The binder, an antibody Fv, covers a mostly helical face of a Rop-like family nitrogen fixation protein from Pseudomonadota. This surface is basic at one end and acidic at the other, with an exposed methionine in between.

Target sequence: MSDIDALKDEIKKLNARATQKKMDLHDLSEELPQNWQSILTVAQETYDAFKTLTEKRAALKALETA

Starting design: VH: QVQLVQSGAEMKKPGASVKVSCKASGYTYTNYYIHWVRQAPGQGLEWMGWIHFKYGWINYAQKFQDWVTMTRDTSINTAYMELRLRSDDTAVYYCARAPASRYSRPAIDWGQGTLVTVSS VL: DIQMTQSPSFLSASVGDRVTITCRASQGVSKYLAWYQQKPGKAPKLLIYAASNLERGVPSRFGGSGSGTEFTLTISSLQPEDFATYYCQQYKFVPFTFGPGTKVEIK

A model of the two together, with the target as the first chain:
Amino acid sequence: MSDIDALKDEIKKLNARATQKKMDLHDLSEELPQNWQSILTVAQETYDAFKTLTEKRAALKALETA
Amino acid sequence: QVQLVQSGAEMKKPGASVKVSCKASGYTYTNYYIHWVRQAPGQGLEWMGWIHFKYGWINYAQKFQDWVTMTRDTSINTAYMELRLRSDDTAVYYCARAPASRYSRPAIDWGQGTLVTVSS
Amino acid sequence: DIQMTQSPSFLSASVGDRVTITCRASQGVSKYLAWYQQKPGKAPKLLIYAASNLERGVPSRFGGSGSGTEFTLTISSLQPEDFATYYCQQYKFVPFTFGPGTKVEIK
């Protein structure tokens, strides 16, 4: 498997995870004030998922344009 | 009070596709998820994925990722599940509605089910 | 994926008995667990959500408990209409996997 193909597979999985975290963040806001104690944890998990996804997409773009 | 009405039973051959519809009636609020769950004859329940009806956000179970497409049409309160069929896909396919809340995500309102029979 | 197991797979009991069904998750799912009842030829029906919350319209003889990896559905006094298969489902991590089911027969 090429480095590009491996990275594309990883991005597919990261995108699914980030989408789940986006849904978690949205749904938490809908149930507030219930479960307010989870705000910082859910926000951090969502941040981390999108940070990782964004970094990997940038890496893929760099490989595809080199 | 929500009713989910699914399209009728289908008989198909391997390699064909099926598109099952799921129409919500008696309710116009769109901030909910539609789950798709199947059950092969004599077997347990298998979660296939879900779609946020308002925003169109989707998660698929990885097993179905390359075989299923979930869509919705908010103008007619209808969700769709399209599956490219293989010989082992005979099952009853259910749609089910859940609120968009982390606490109450399990399916509350279920459609009547759609039997899809795949025979060669 | 989180694997769910249920115990027992099958049970037979008399009307009035206390019935206990156990569900186990391969990873902790906090309280994000549901129980469903399914009768032959019918769609599943939600009984319990968030491990212990009784869904609206469900008889009070049904109860749920547990957190993390171990969960229990209890029927305090089994009734003839409780003949069904019971499924647990975790909904913390996609895919939202179901347990294999517990078939309950009434003697």

Numbering is sequential along each chain. H: and L: mark the binder's heavy and light chains, and unprefixed residues belong to the target. All complexes here are models, and all binding outcomes are predicted from them rather than measured.

At the start, H:Tyr33, H:Trp50 and H:Trp57 gather around Met23, CDR-H3 faces the acidic Asp24, Asp27 and Glu31, and CDR-L3 meets Gln20. Each mutant is made from and compared with the best design so far, the incumbent.

The mutant H:W57D/H:I58T/H:R102I is strongly disfavored by the calculation and yields no reliable complex. In the incumbent, H:Trp57 of CDR-H2 lies against Lys22, Met23 and His26, H:Ile58 only grazes Thr19 and Met23, and H:Arg102 of CDR-H3 rests on Asp24. Trading a broad indole for a small carboxylate is the likeliest harm, though the swaps are not separated.

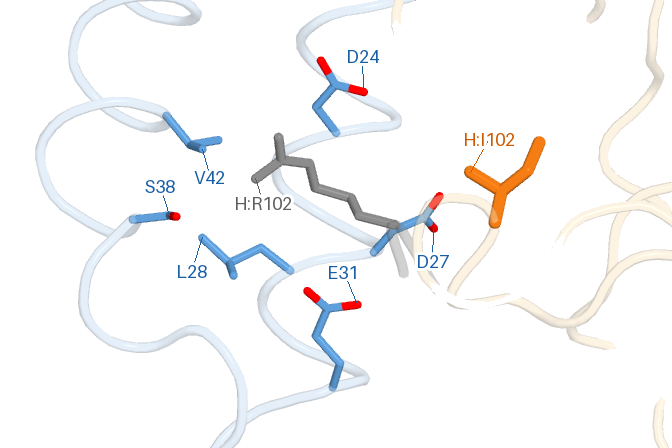
H:R102I on the incumbent's pose near Asp24, Leu28 and Glu31, with the old side chain gray, the new one orange and target residues blue. Here and below, any dashes link polar atoms that lie close in one sampled model; the text counts only contacts that most of the models share.

With H:N31S/H:W57D, predicted binding is far weaker, and the model cannot place the binder with confidence. H:Asn31 in CDR-H1 makes only glancing contact with His26 and Glu30. Suspicion therefore falls again on the loss of H:Trp57, since aspartate offers little nonpolar surface to cover Met23.

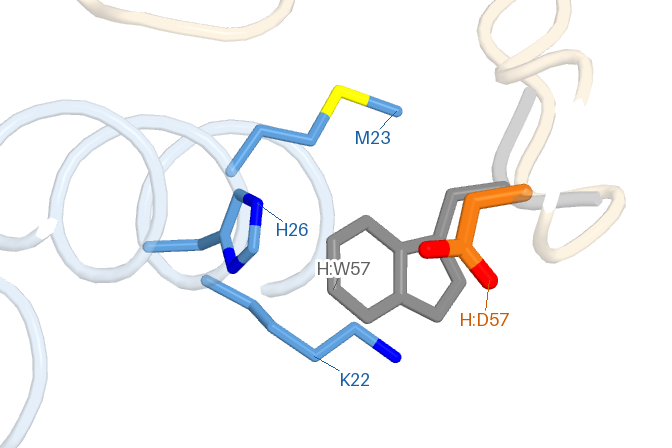
H:W57D on the incumbent's pose, beside Lys22, Met23 and His26.

H:Y33G/H:R102S/H:R105K is predicted to be highly deleterious, leaving no dependable pose. H:Tyr33 in CDR-H1 sits against Met23 and Asp27 and hydrogen-bonds to the latter, and glycine can do neither. Serine shortens the reach of H:102 toward Asp24, while lysine keeps the charge but not the geometry of H:Arg105, which forms salt bridges with Asp24 and Asp27. Any of these could contribute.

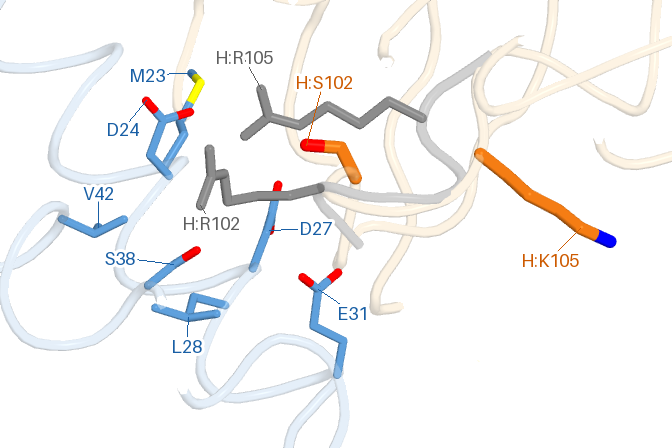
H:R102S and H:R105K on the incumbent's pose, near Asp24, Asp27 and Glu31.

H:N31D/H:Y33F/H:N59L is far inferior by the score, and its placement is uncertain. Phenylalanine keeps the ring of H:Tyr33 but lacks the hydroxyl for Asp27. Leucine cannot reproduce the hydrogen bond from H:Asn59 in CDR-H2 to the Ala16 backbone, and H:Asp31 would bring a like charge toward Glu30. The cost may be spread across these polar changes.

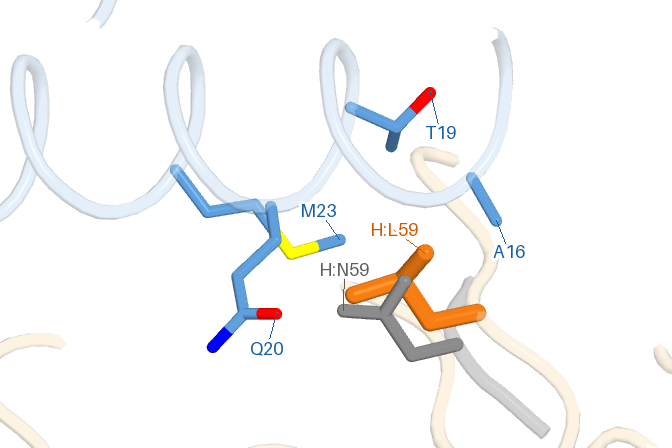
H:N59L with Ala16, Thr19, Gln20 and Met23.

H:Y55H/L:F93E is predicted to be neutral, so the incumbent stays. Histidine takes over the tyrosine's packing against His26, suggesting that a smaller ring suffices in this part of CDR-H2. In CDR-L3, L:Phe93 merely brushes Gln20, whereas L:Glu93 lies along Arg17 and forms a salt bridge with it. L:Val94 and L:Phe96 gain packing, and H:Arg102 pairs with Asp24, but the framework salt bridge from H:Asp66 to Lys12 disappears. Gains and losses may cancel.

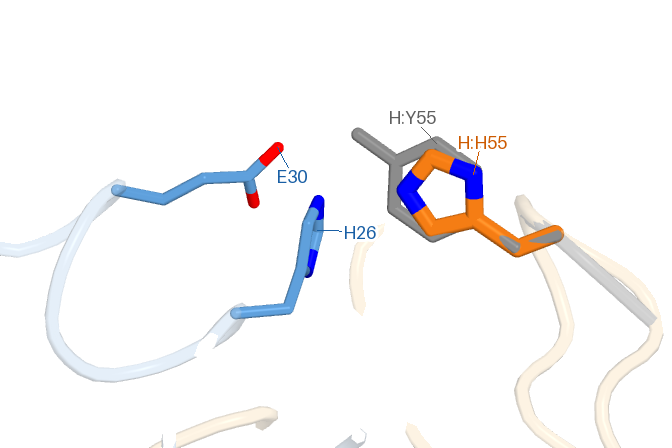
H:Y55H near His26 and Glu30, with the earlier binder overlaid on the new pose.

Predicted binding is much weaker for H:N31H/L:V94H, which settles into no clear pose. H:Asn31 is peripheral, but L:Val94 in CDR-L3 sits directly against Gln20. A larger, more polar imidazole may fit poorly there, although the swap at H:31 cannot be excluded.

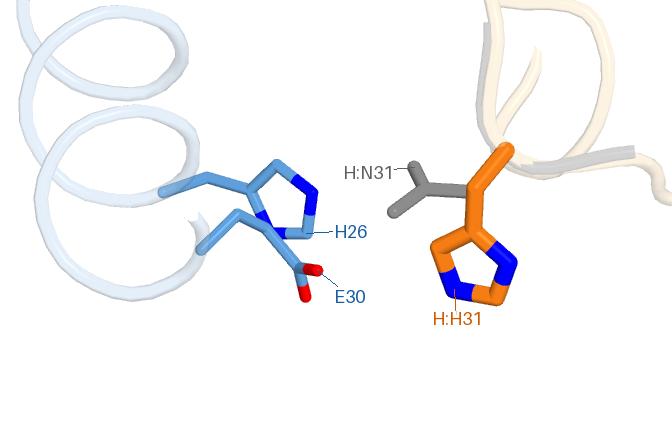
H:N31H on the incumbent's pose, near His26 and Glu30.

The calculation heavily disfavors H:Y33N/H:S101R and gives no trustworthy complex. Asparagine is probably too short to replace the tyrosine across Met23 and Asp27. Arginine removes the hydroxyl that H:Ser101 in CDR-H3 offers to Glu31, but its charge should suit that neighborhood, making the lost ring the more plausible cause.

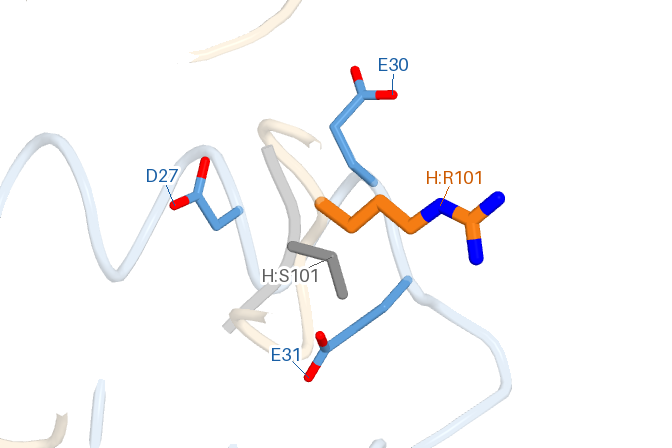
H:S101R on the incumbent's pose, with Asp27, Glu30 and Glu31.

H:R102E/H:Y103E is predicted to be severely deleterious, with no well-defined binding mode. H:Arg102 lies against Asp24 and hydrogen-bonds through its backbone to Glu31, while H:Tyr103 skims Glu31 and Asn35. Glutamates at these CDR-H3 positions would face the target's own carboxylates, so repulsion is a natural inference.

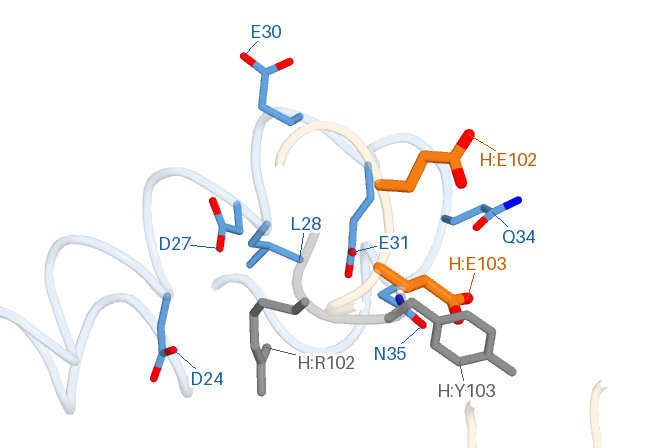
H:R102E and H:Y103E on the incumbent's pose, near Asp24, Asp27, Glu31 and Asn35.

By the score, H:Y29F/H:Y55D/L:F96Y is greatly inferior, and its pose is unresolved. H:Tyr29 has no consistent target contact, and L:Phe96 hardly reaches Gln20. The most drastic change is at H:55, where aspartate, unlike tyrosine or histidine, has no ring to lay against His26 and adds negative charge near Glu30. That is a reasonable but unproven explanation.

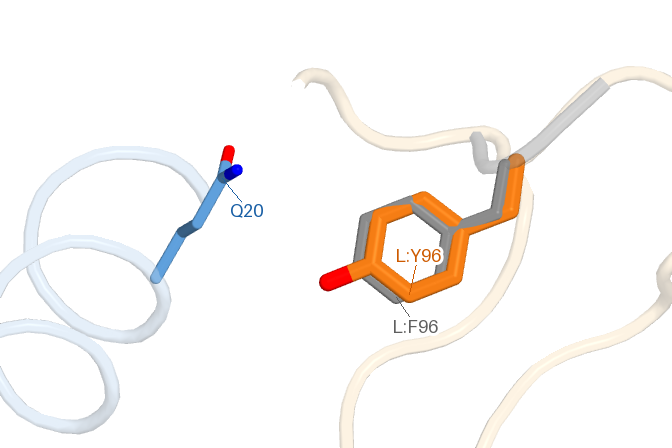
L:F96Y on the incumbent's pose, beside Gln20.

For H:N59D/H:A100S, predicted binding is far weaker and no convincing complex emerges. H:Ala100 in CDR-H3 is only in marginal contact with Asp27. Aspartate preserves the shape of H:Asn59 but cannot donate a hydrogen bond, which would matter if the amide donates to the Ala16 carbonyl.

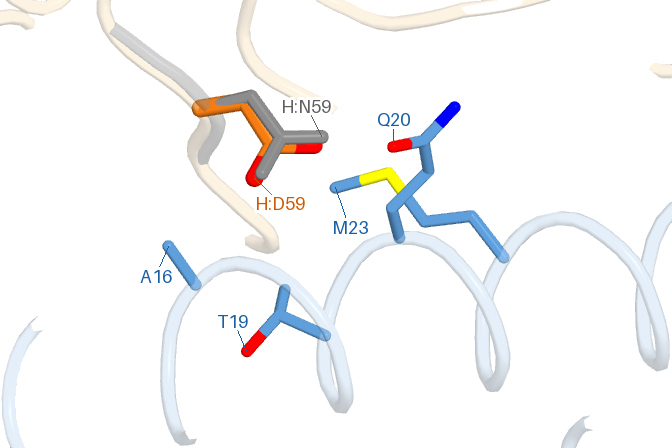
H:N59D on the incumbent's pose, near Ala16, Thr19, Gln20 and Met23.

H:R102N/L:F93Q/L:V94L is sharply disfavored by the calculation, with no credible pose. Asparagine offers less surface to Asp24 than arginine does, and leucine enlarges the side chain that meets Gln20. L:93 has already tolerated the similarly shaped glutamate, so the other swaps are more suspect, but the contacts do not settle the matter.

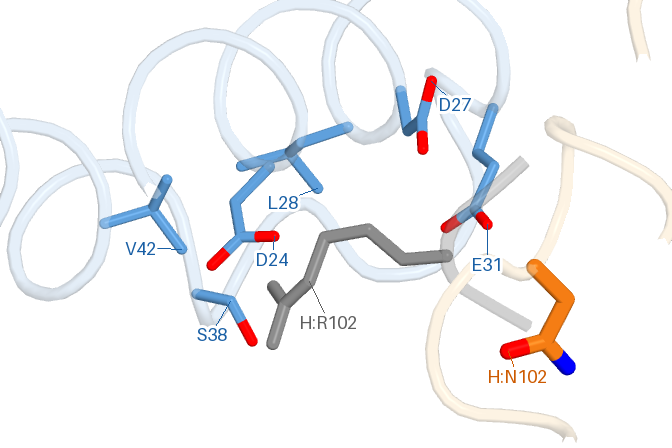
H:R102N among Asp24, Asp27, Leu28, Glu31, Ser38 and Val42.

Predicted binding is essentially unchanged with H:N31R/H:S101N, and the incumbent is retained. H:Arg31 reaches Glu30 to pack and form a salt bridge, while H:Asn101 loses the serine's hydrogen bond to Glu31. H:Tyr55 gains a hydrogen bond to Glu30, and H:Arg102 extends to Ser38 and Val42. However, H:Asp66 parts from Lys12 and H:Arg105 from Asp27, so the new contacts seem only to offset the losses.

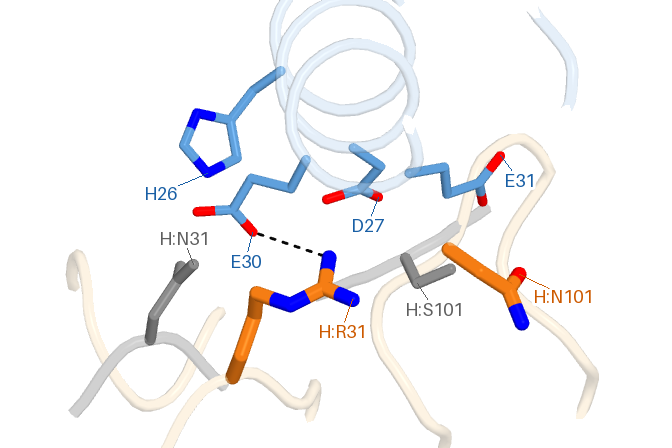
H:N31R and H:S101N with His26, Asp27, Glu30 and Glu31.

H:N59T/H:S101D scores as markedly inferior and cannot be positioned reliably. Threonine may be too short to keep the hydrogen bond to the Ala16 backbone. Aspartate at H:101 would replace a donor to Glu31 with a repelling charge, where the similarly sized but neutral asparagine is tolerated. Either could account for the result.

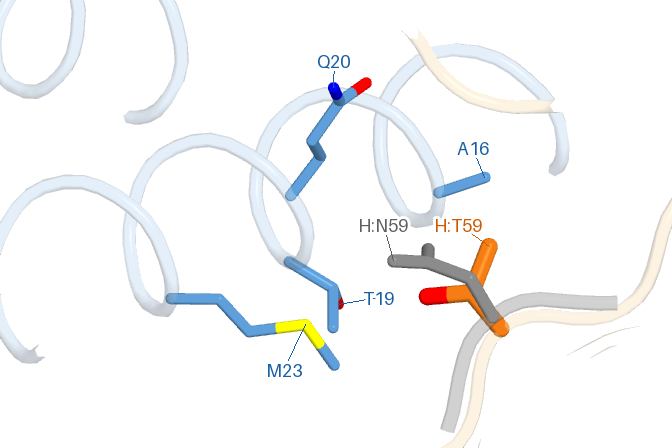
H:N59T on the incumbent's pose, near Ala16, Thr19, Gln20 and Met23.

H:R102Y/L:K31N is predicted to be beneficial and becomes the incumbent. H:Tyr102 keeps the arginine's packing on Asp24 and backbone hydrogen bond to Glu31, and also covers Leu28, Ser38 and Val42. Elsewhere H:Tyr55 bonds to Glu30 and L:Phe93 meets Arg17, while H:Arg105 loses its salt bridges. L:31 in CDR-L1 makes no lasting contact before or after, so the gain probably comes from the ring reaching nonpolar surface beside the acids, though that swap is not isolated.

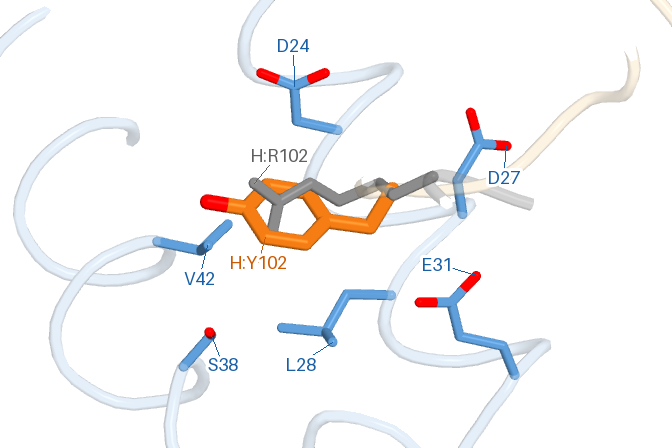
H:R102Y with Asp24, Asp27, Leu28, Glu31, Ser38 and Val42.

Predicted binding is stronger with H:S101K/H:R105Y/L:F93D, and these swaps are carried forward. H:Arg105 has no stable partner in the incumbent, whereas H:Tyr105 lies against Asp24 and hydrogen-bonds to Asp24 and Asp27. L:Asp93 exchanges the phenylalanine's packing on Arg17 for a salt bridge with Lys21. H:Lys101 gives up the serine's hydrogen bond and only grazes Asp27 and Glu31, though its charge complements them. The benefit belongs to the set as a whole.

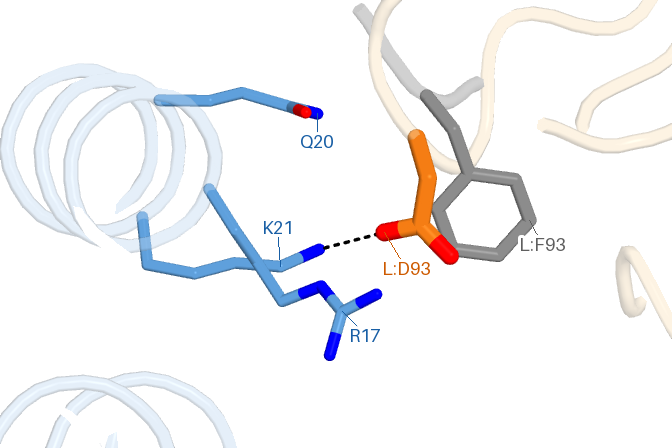
L:F93D beside Arg17, Gln20 and Lys21.

H:Y102L/H:Y103Q is favored by the calculation and replaces the incumbent. H:Tyr102, now resting on Asp24 and Val42, gives way to a leucine that nestles against Asp24, Asp27 and Leu28 and keeps the backbone bond to Glu31. H:Gln103 loses the tyrosine's packing on Asn35 and hydrogen bond to Ser38, while H:Lys101 comes to rest against Glu31. CDR-H3 may sit more snugly on the helix, but the contacts alone do not clearly explain the gain.

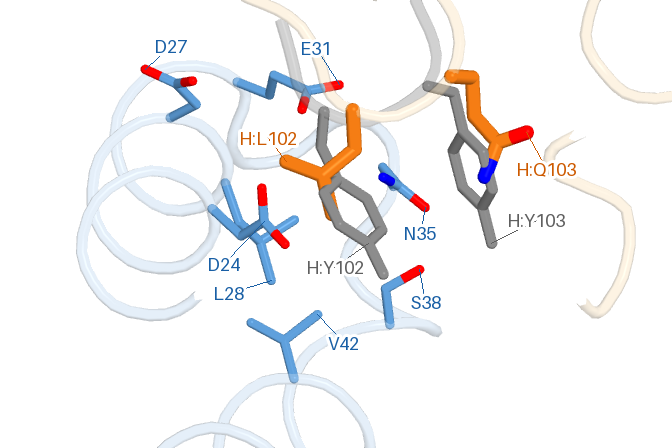
H:Y102L and H:Y103Q with Asp24, Asp27, Leu28, Glu31, Asn35, Ser38 and Val42.

This mutant is the best design overall, with a confidently modeled interface and far stronger predicted binding than the start. It carries H:S101K/H:R102L/H:Y103Q/H:R105Y/L:K31N/L:F93D.

Final design: VH: QVQLVQSGAEMKKPGASVKVSCKASGYTYTNYYIHWVRQAPGQGLEWMGWIHFKYGWINYAQKFQDWVTMTRDTSINTAYMELRLRSDDTAVYYCARAPAKLQSYPAIDWGQGTLVTVSS VL: DIQMTQSPSFLSASVGDRVTITCRASQGVSNYLAWYQQKPGKAPKLLIYAASNLERGVPSRFGGSGSGTEFTLTISSLQPEDFATYYCQQYKDVPFTFGPGTKVEIK

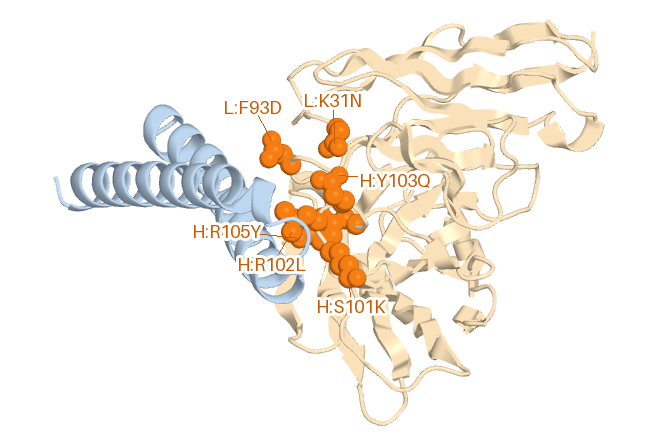
The final complex, with the target pale blue, the binder pale orange and side chains that differ from the start as orange spheres.

The predictions favor aromatic cover over Met23 and His26, supplied by H:Tyr33, H:Trp57 and a ring at H:55, with H:Tyr33 also bonding to Asp27. They favor keeping H:Asn59 for the Ala16 backbone and the compact L:Val94 against Ala16 and Gln20. Every mutant that alters H:33, H:57, H:59 or L:94 fares much worse, although always in company with other swaps.

At the acidic end, the predictions favor packing and neutral hydrogen-bond donors over the starting arginines: leucine or tyrosine at H:102 to reach Leu28, with its backbone bonded to Glu31, and tyrosine at H:105 for Asp24 and Asp27. Lysine at H:101 suits Glu31. Toward the basic end, aspartate at L:93 pairs with both Arg17 and Lys21 in the final model, though a new salt bridge need not improve predicted binding, as the mutants carrying L:Glu93 and H:Arg31 show. On this evidence, avoid acidic side chains facing the stretch from Asp24 to Glu31, small or polar replacements for the rings over Met23, and added bulk at L:94.